# Designing a minibinder for a Roseobacteraceae DUF309 protein

The target is a DUF309 domain-containing protein from Roseobacteraceae, possibly one domain of it.

Target sequence: MTPPPAWRPPHAYVPGQTPRHADGLFDRFGFDIDDIKGSDRWGLALAFIRDGYFWEAHELLEPIWIALPEESAERRIVQGLIQMANAGLKRRMKRDKAVARLEAIAQDLLAGARGHPGKAILGLNDSEIEALWRSALHRLPQAI

Starting minibinder: MRLLRLEDLTPEERRAVERIADALREAIRGLPSDLSDEELFRILLSVAEETASRFFSEEQKEFYDDHVQFFHEFIADLIEEFR

Here is the predicted structure of the unmutated complex.
């Protein structure tokens, strides 16, 4: 597995708290539809979820999601990760009702995509998905 | 899987969904059929964002911001129907 790019944006964008990023900031990180899991864009998106760059992770994942076949397990996994990132962002914004709804949606998408328990999808197995989930939602307290 | 059930919306939220849906349907009718899905998506997303920016109350803007992926999925579905 090629390590993801080390680059990070100058800050995590949180609406109402930090500035918006410049247009096109992520355009240089591409992906190959035939090898998404080996692509810089994919690896960076996963790293951003782990590091709390939630809005940015959504921006990275969106073109990958658009490019995937509508009913594929891969597209459902990517949509689930997008909703995980969205829940993380709303937690930073202290929007508890939105967090609860987005968590439920993300759980359903991620569970539905794993038709074969234990099988990796886009290089993610069950434990890796759980680790991302913990980074985004379960281990990142809003205010203990 | 449904990202949002319209029956669970307040009247204000339903109006927001309807306003964006109408704007998107009108916009796609005028677009060339040879644009890529990504190009169509970016144009239609811009229409939705401008509609929200220009016409939504603060409550409707919060609803839009909290339901981004529903609107993205709506756009993707509309593009598929347009094909």

All structures and outcomes here are computed predictions, not laboratory measurements.

## The third helix and its neighbors

What does L45R/D65F/A76R do to the starting design? It is predicted to be severely damaging. Originally, the binder's Asp65 makes a backbone hydrogen bond to target Lys90, Ala76 rests against target Trp65, and Leu45 grazes target Glu62. All three replacements are larger, but the variant has no reliable placement on the target, so the cause is unclear.

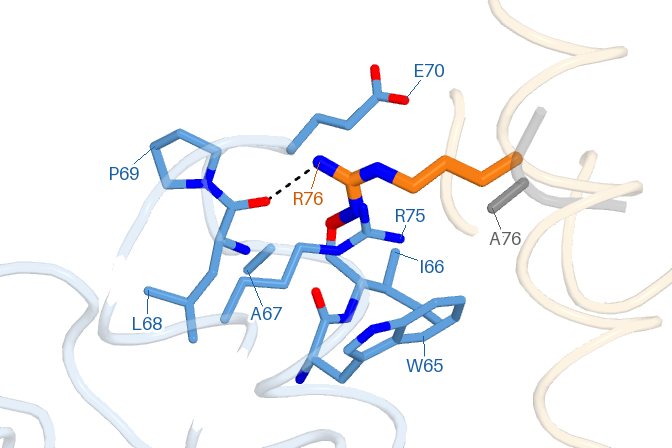
A76R near target Trp65, Ile66 and Arg75, with the old side chain in gray, the new one in orange and target residues in blue. The close-ups each come from a single predicted structure, whose polar contacts are dashed; only those that persist from model to model count as bonds in the text.

How does E38K/D66E/Q69L compare with the start? It is expected to be a much weaker binder. Binder Asp66 forms salt bridges with target Lys90 and Arg95, while Gln69 hydrogen-bonds to target His58 and lies against Gln79 and Gln83. Binder Glu38 is peripheral. Glutamate keeps the charge at 66 but extends its reach, and leucine removes the polar tip at 69. Either could matter, though no dependable pose emerges to show it.

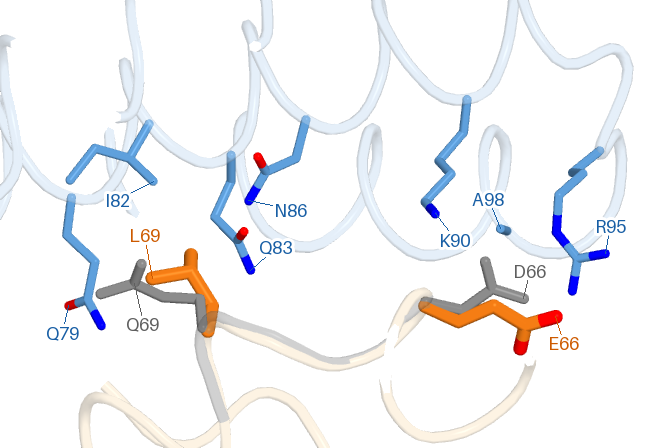
D66E/Q69L overlaid on the earlier pose, near target Gln79, Gln83, Lys90 and Arg95.

What about D65F/Q69T in the third helix? This pair is predicted to be highly damaging. Threonine is polar, but may be too short to reach target His58 as the binder's Gln69 does. With Asp65 also replaced and the docking uncertain, neither change can be singled out.

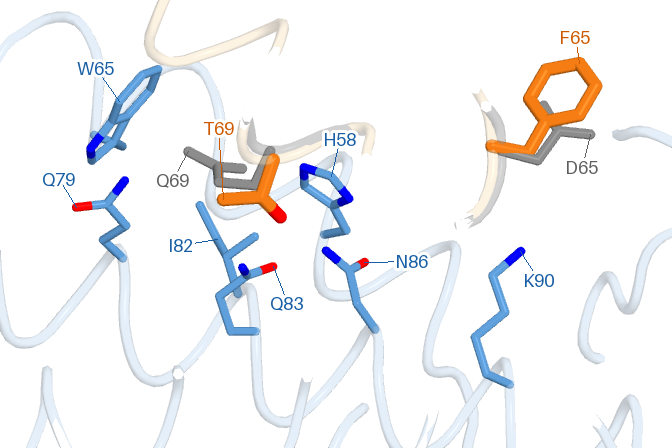
D65F/Q69T superimposed on the earlier pose, with target His58, Gln83 and Lys90.

Do the milder substitutions R29K/Q69T/E73D make a difference? The result is expected to be a far weaker binder. The binder's Arg29 has no lasting target contact, and Glu73 only brushes target Trp65 and Gln79. That makes the shortening of Gln69 a reasonable suspect, although the variant gives no trustworthy complex to inspect.

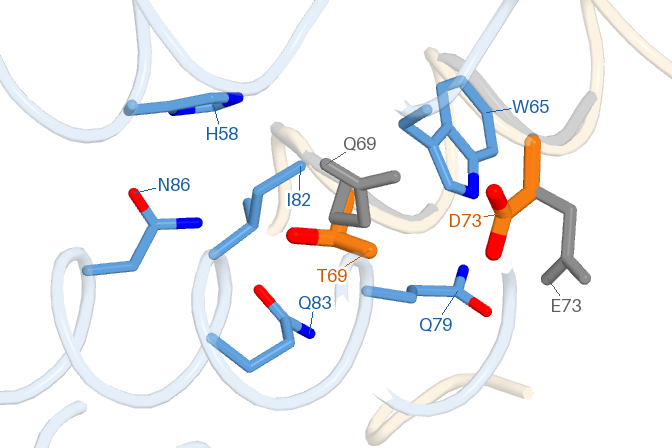
Q69T/E73D laid over the earlier pose, beside target His58, Trp65 and Gln79.

Where does E62A/Q69L/E80G lead? It is predicted to be very damaging, and its placement is unresolved. Removing binder Glu80 should relieve repulsion from target Glu70, but glycine tends to destabilize helices. The step also removes the side chains that link binder Glu62 to target Arg95 and binder Gln69 to target His58.

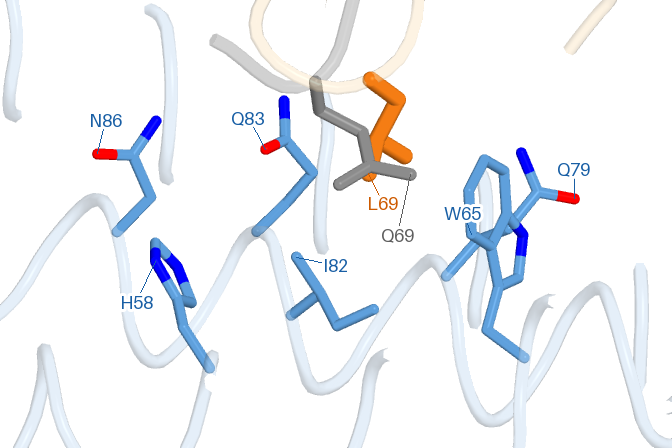
Q69L among target His58, Gln79, Ile82 and Gln83.

## Around target Trp65 and Ile66

How does E38V/F41Y/E73Q fare? It is predicted to be tolerated, leaving the design about level with the start. Binder Val38 packs against target Ile66 where glutamate hardly reached. Tyr41 keeps phenylalanine's contacts with target Glu62, Trp65 and Ile66 and adds a hydrogen bond to that glutamate. Gln73 meets target Trp65 and hydrogen-bonds to Gln79, and binder Leu3 reaches target Ile105. However, binder Gln69 loses its bond to target His58, which may offset these gains. The start remains the working design.

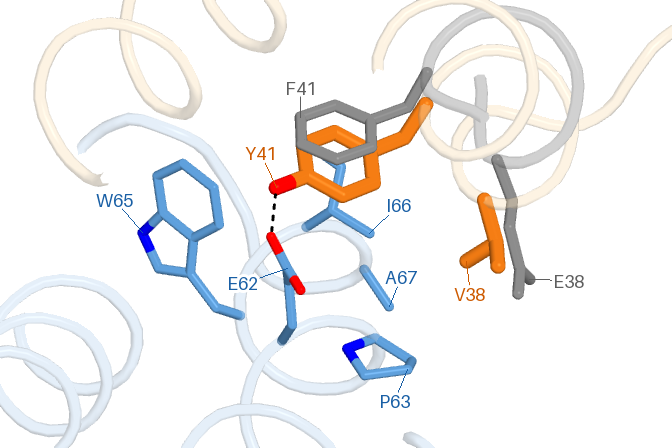
E38V/F41Y beside target Glu62, Trp65 and Ile66.

What follows from R42Q/E73D/A76T? A much weaker binder is expected. The binder's Arg42 has no regular target partner, while Glu73 and Ala76 border target Trp65. Aspartate and threonine suit helices less well than the residues they replace, a possible explanation that cannot be checked without a credible pose.

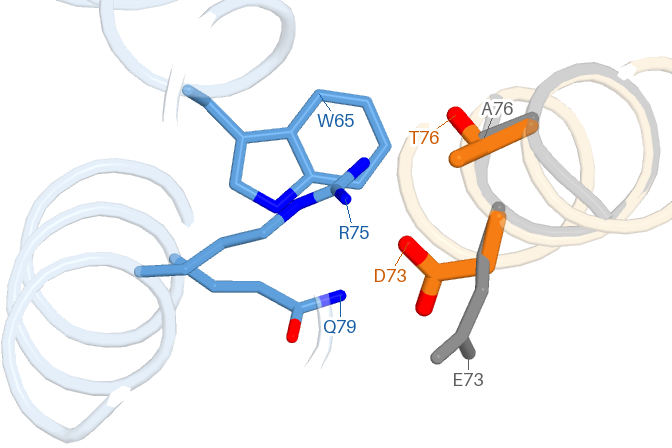
E73D/A76T overlaid on the earlier pose, near target Trp65, Arg75 and Gln79.

What happens with the aromatic pair D65F/H72Y? It is predicted to be strongly damaging. In the working design, binder His72 hydrogen-bonds to target Glu62 and leans on Trp65. Tyrosine could do both in principle, but the variant finds no convincing position. Two larger rings may be hard to fit in this arrangement.

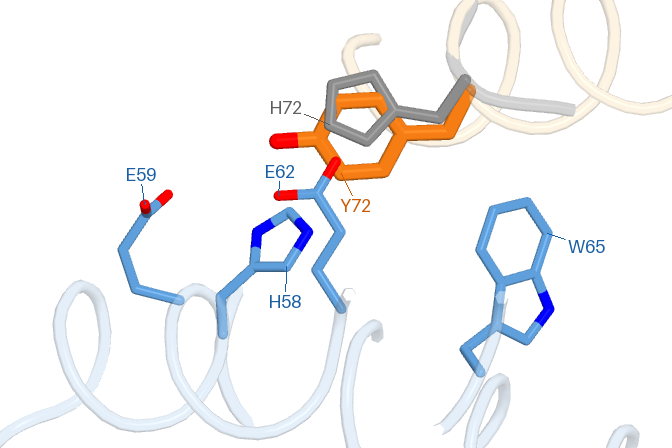
H72Y superimposed on the earlier pose, with target His58, Glu62 and Trp65.

And what of D65F/V68K/A76R? This variant is expected to be a stronger binder, and it becomes the working design. The pose shifts. Binder Phe65 trades aspartate's backbone bond to target Lys90 for packing against Trp55, His58 and Leu89, a surface suited to a ring. Binder Lys68 forms a salt bridge with target Glu62, whereas valine only skimmed His58. Arg76 sits near the like charge of target Arg75.

Elsewhere, binder Leu4 and Glu13 engage target Arg101 and binder Glu62 meets target Lys90, while Phe41 loses its packing. D65F and A76R both appeared in the first step, which suggests that Lys68 helps establish this pose, though it is never tested alone.

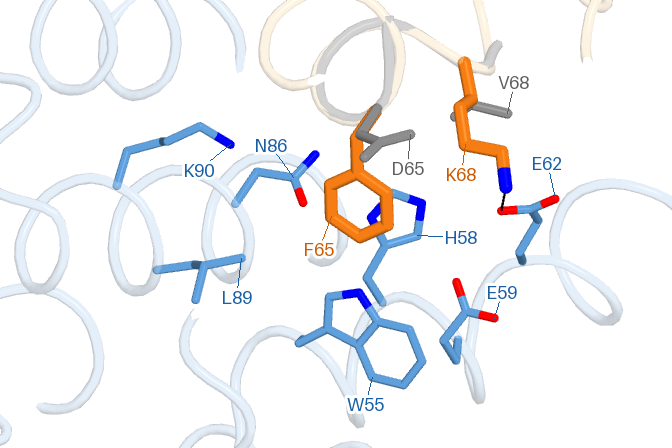
D65F/V68K with the old binder laid onto the new pose, near target Trp55, His58, Glu62 and Leu89.

What is the effect of R76W alone? It is predicted to be damaging. The change removes the like-charge pairing with target Arg75, but tryptophan finds no consistent partner, and binder Leu4 loses contact with target Arg101. Arginine apparently offers something that outweighs the repulsion, although these contacts do not reveal what.

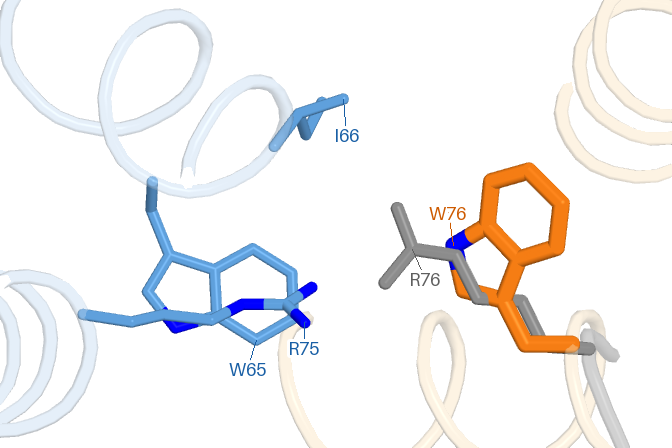
R76W near target Trp65, Ile66 and Arg75.

## The middle of the third helix

How does the working design respond to D66N/Q69P? It is expected to become a far weaker binder, with no well-defined pose. In the shifted arrangement, binder Asp66 forms a salt bridge with target Lys90 and backbone hydrogen bonds with Gln83 and Asn86. Binder Gln69 nestles against target Trp65, Gln79 and Ile82. Asparagine removes the charge and proline tends to break a helix, so either could be responsible.

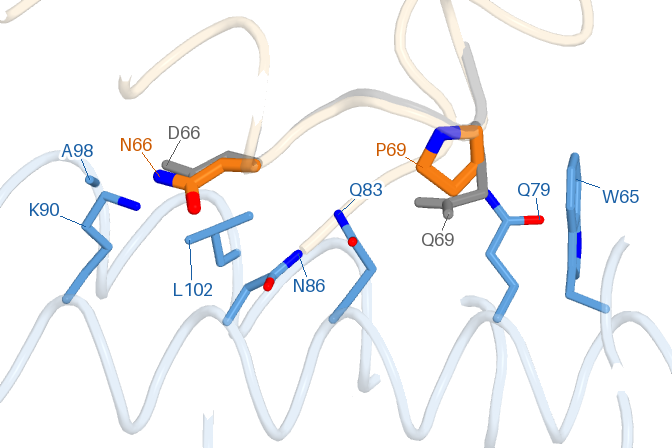
D66N/Q69P laid over the earlier pose, with target Trp65, Gln79, Asn86 and Lys90.

What does H72Y/E73N bring? The pair is predicted to be advantageous and is carried forward. Binder Tyr72 retains histidine's packing on target Glu62, Trp65 and Ile66 and adds a hydrogen bond to the glutamate. Asn73 lies against target Trp65, as Glu73 did. The new bond is a plausible source of the gain, but the two changes are not separated. H72Y was also part of an unfavorable step earlier, so its value may depend on the pose.

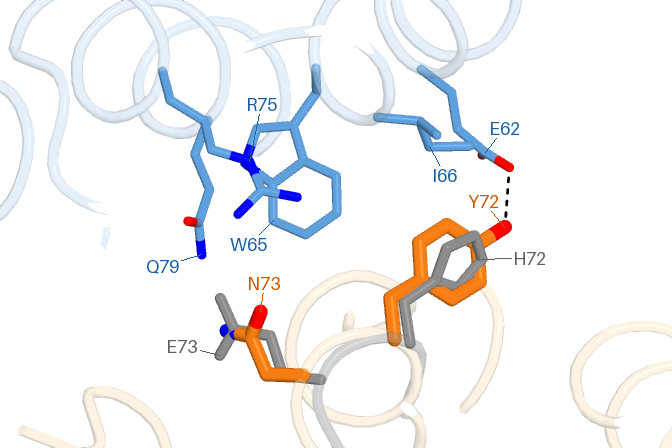
H72Y/E73N beside target Glu62, Trp65, Ile66 and Arg75.

## Target Arg101

What does E13N, in the first helix, do? This single change is predicted to be severely damaging. Binder Glu13 forms a salt bridge with target Arg101, whereas the shorter, neutral asparagine holds no contact. Binder Asp8 also loses its backbone hydrogen bond to that arginine, and a new bond from binder His67 does not compensate. The charge pair seems to anchor this end of the interface.

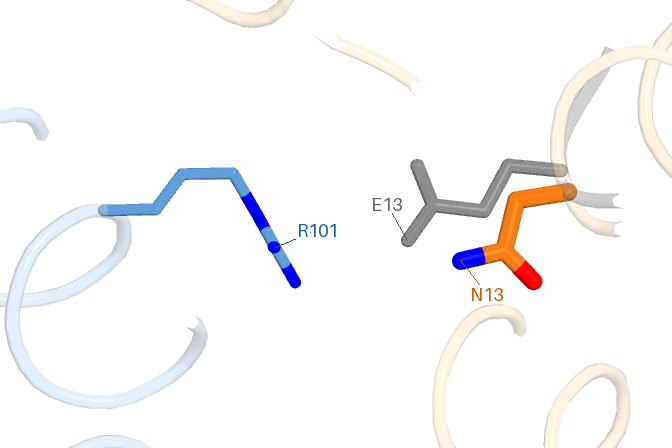
E13N and target Arg101.

## The flanks of the binding site

How does F65E/R76F turn out? It is expected to be a weaker binder. Binder Phe65 gives up its packing on target Trp55 and His58, and the glutamate lands near the negative charge of target Glu59. Phe76 reaches target Trp65 but cannot make arginine's hydrogen bond to the backbone of target Ile66. Binder Phe41 regains that isoleucine, while binder Glu62 loses its packing on target Lys90 and Met93. Both changes could contribute.

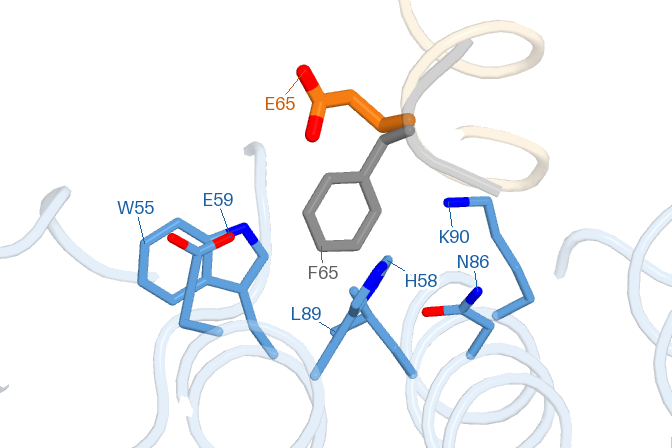
F65E near target Trp55, His58, Glu59 and Leu89.

What does L45R do by itself in the second helix? It is predicted to be advantageous, and it joins the working design. Leucine has no sustained target contact here, but arginine packs against target Ile66, and binder Phe41 returns to that residue too. No salt bridge appears, so the benefit probably comes from the reach of arginine's long side chain. The same change belonged to the unfavorable first step, a reminder that a combination says little about each member.

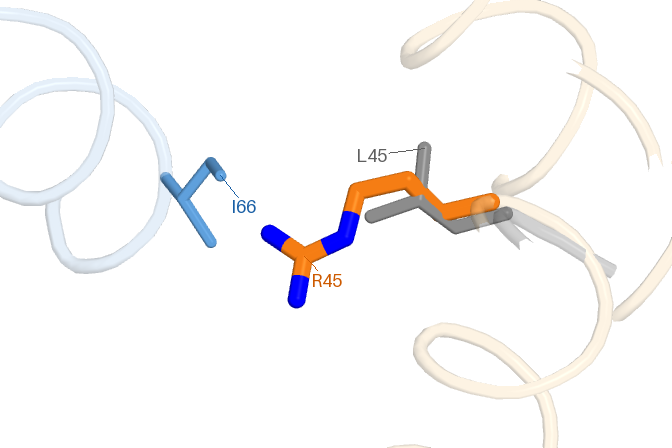
L45R beside target Ile66.

## The N-terminal loop

What comes of L3F/D8N/F63A? A much weaker binder is expected. Binder Leu3 packs on target Ile105 and Leu109, contacts that phenylalanine does not keep. Asn8 only grazes target Arg101, where Asp8 made a backbone hydrogen bond, and Ala63 loses phenylalanine's faint contact with it. Binder Leu4 also leaves that arginine, and Arg76 loses its bond to target Ile66. The loop appears to disengage, but no single change can be blamed.

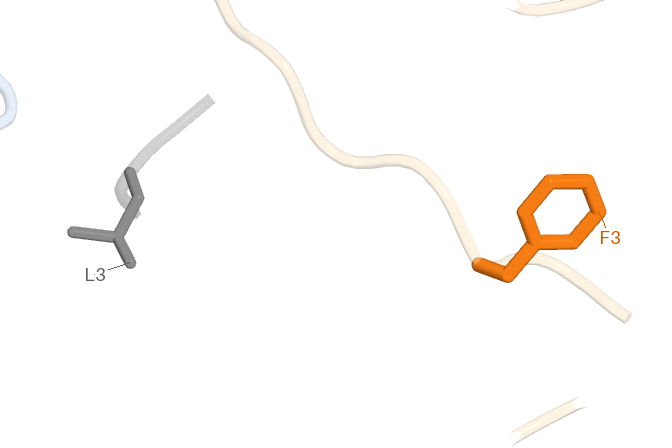
L3F, with the old binder laid onto the new pose.

## What the target asks of a binder

The best design carries L45R/D65F/V68K/H72Y/E73N/A76R. It is expected to be a far stronger binder than the start, and its interface is modelled with confidence.

Its sequence is: MRLLRLEDLTPEERRAVERIADALREAIRGLPSDLSDEELFRILRSVAEETASRFFSEEQKEFYFDHKQFFYNFIRDLIEEFR

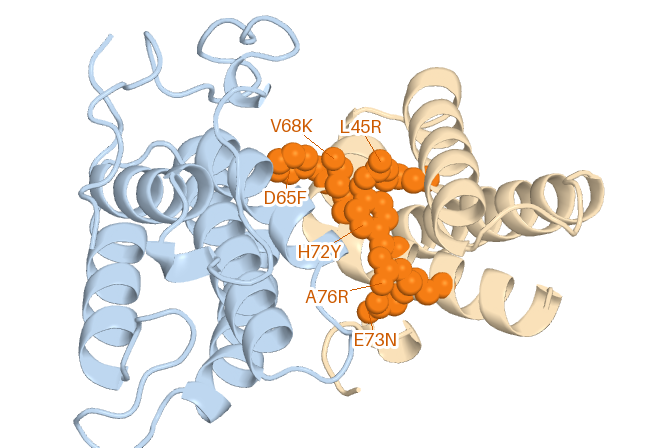
The whole final complex, with the target in pale blue, the binder in pale orange and side chains that differ from the start as orange spheres.

The predictions favor a third helix that pairs aromatic packing with complementary charges. Binder Phe65 covers target Trp55 and His58, while Lys68 and Tyr72 both engage target Glu62. Acidic side chains at binder positions 62 and 66 meet target Arg95 and Lys90. Binder Gln69 and Asn73 lie against target Trp65, and Arg76 bonds to the backbone of target Ile66.

On one flank, the predictions favor a long arginine at binder position 45, joining Phe41 on target Ile66. On the other, they favor Glu13 and the loop residues Leu4 and Asp8 around target Arg101, with Leu3 on target Ile105 and Leu109. Single changes support Glu13, Arg45 and Arg76 directly, while the other preferences rest on combinations and contacts.

The predictions argue against losing the acid at 13 or putting tryptophan at 76. Less directly, they disfavor an acid at 65 in the final pose, disturbing the N-terminal loop, and replacing Asp66 or Gln69, since every variant altered at either position fares much worse.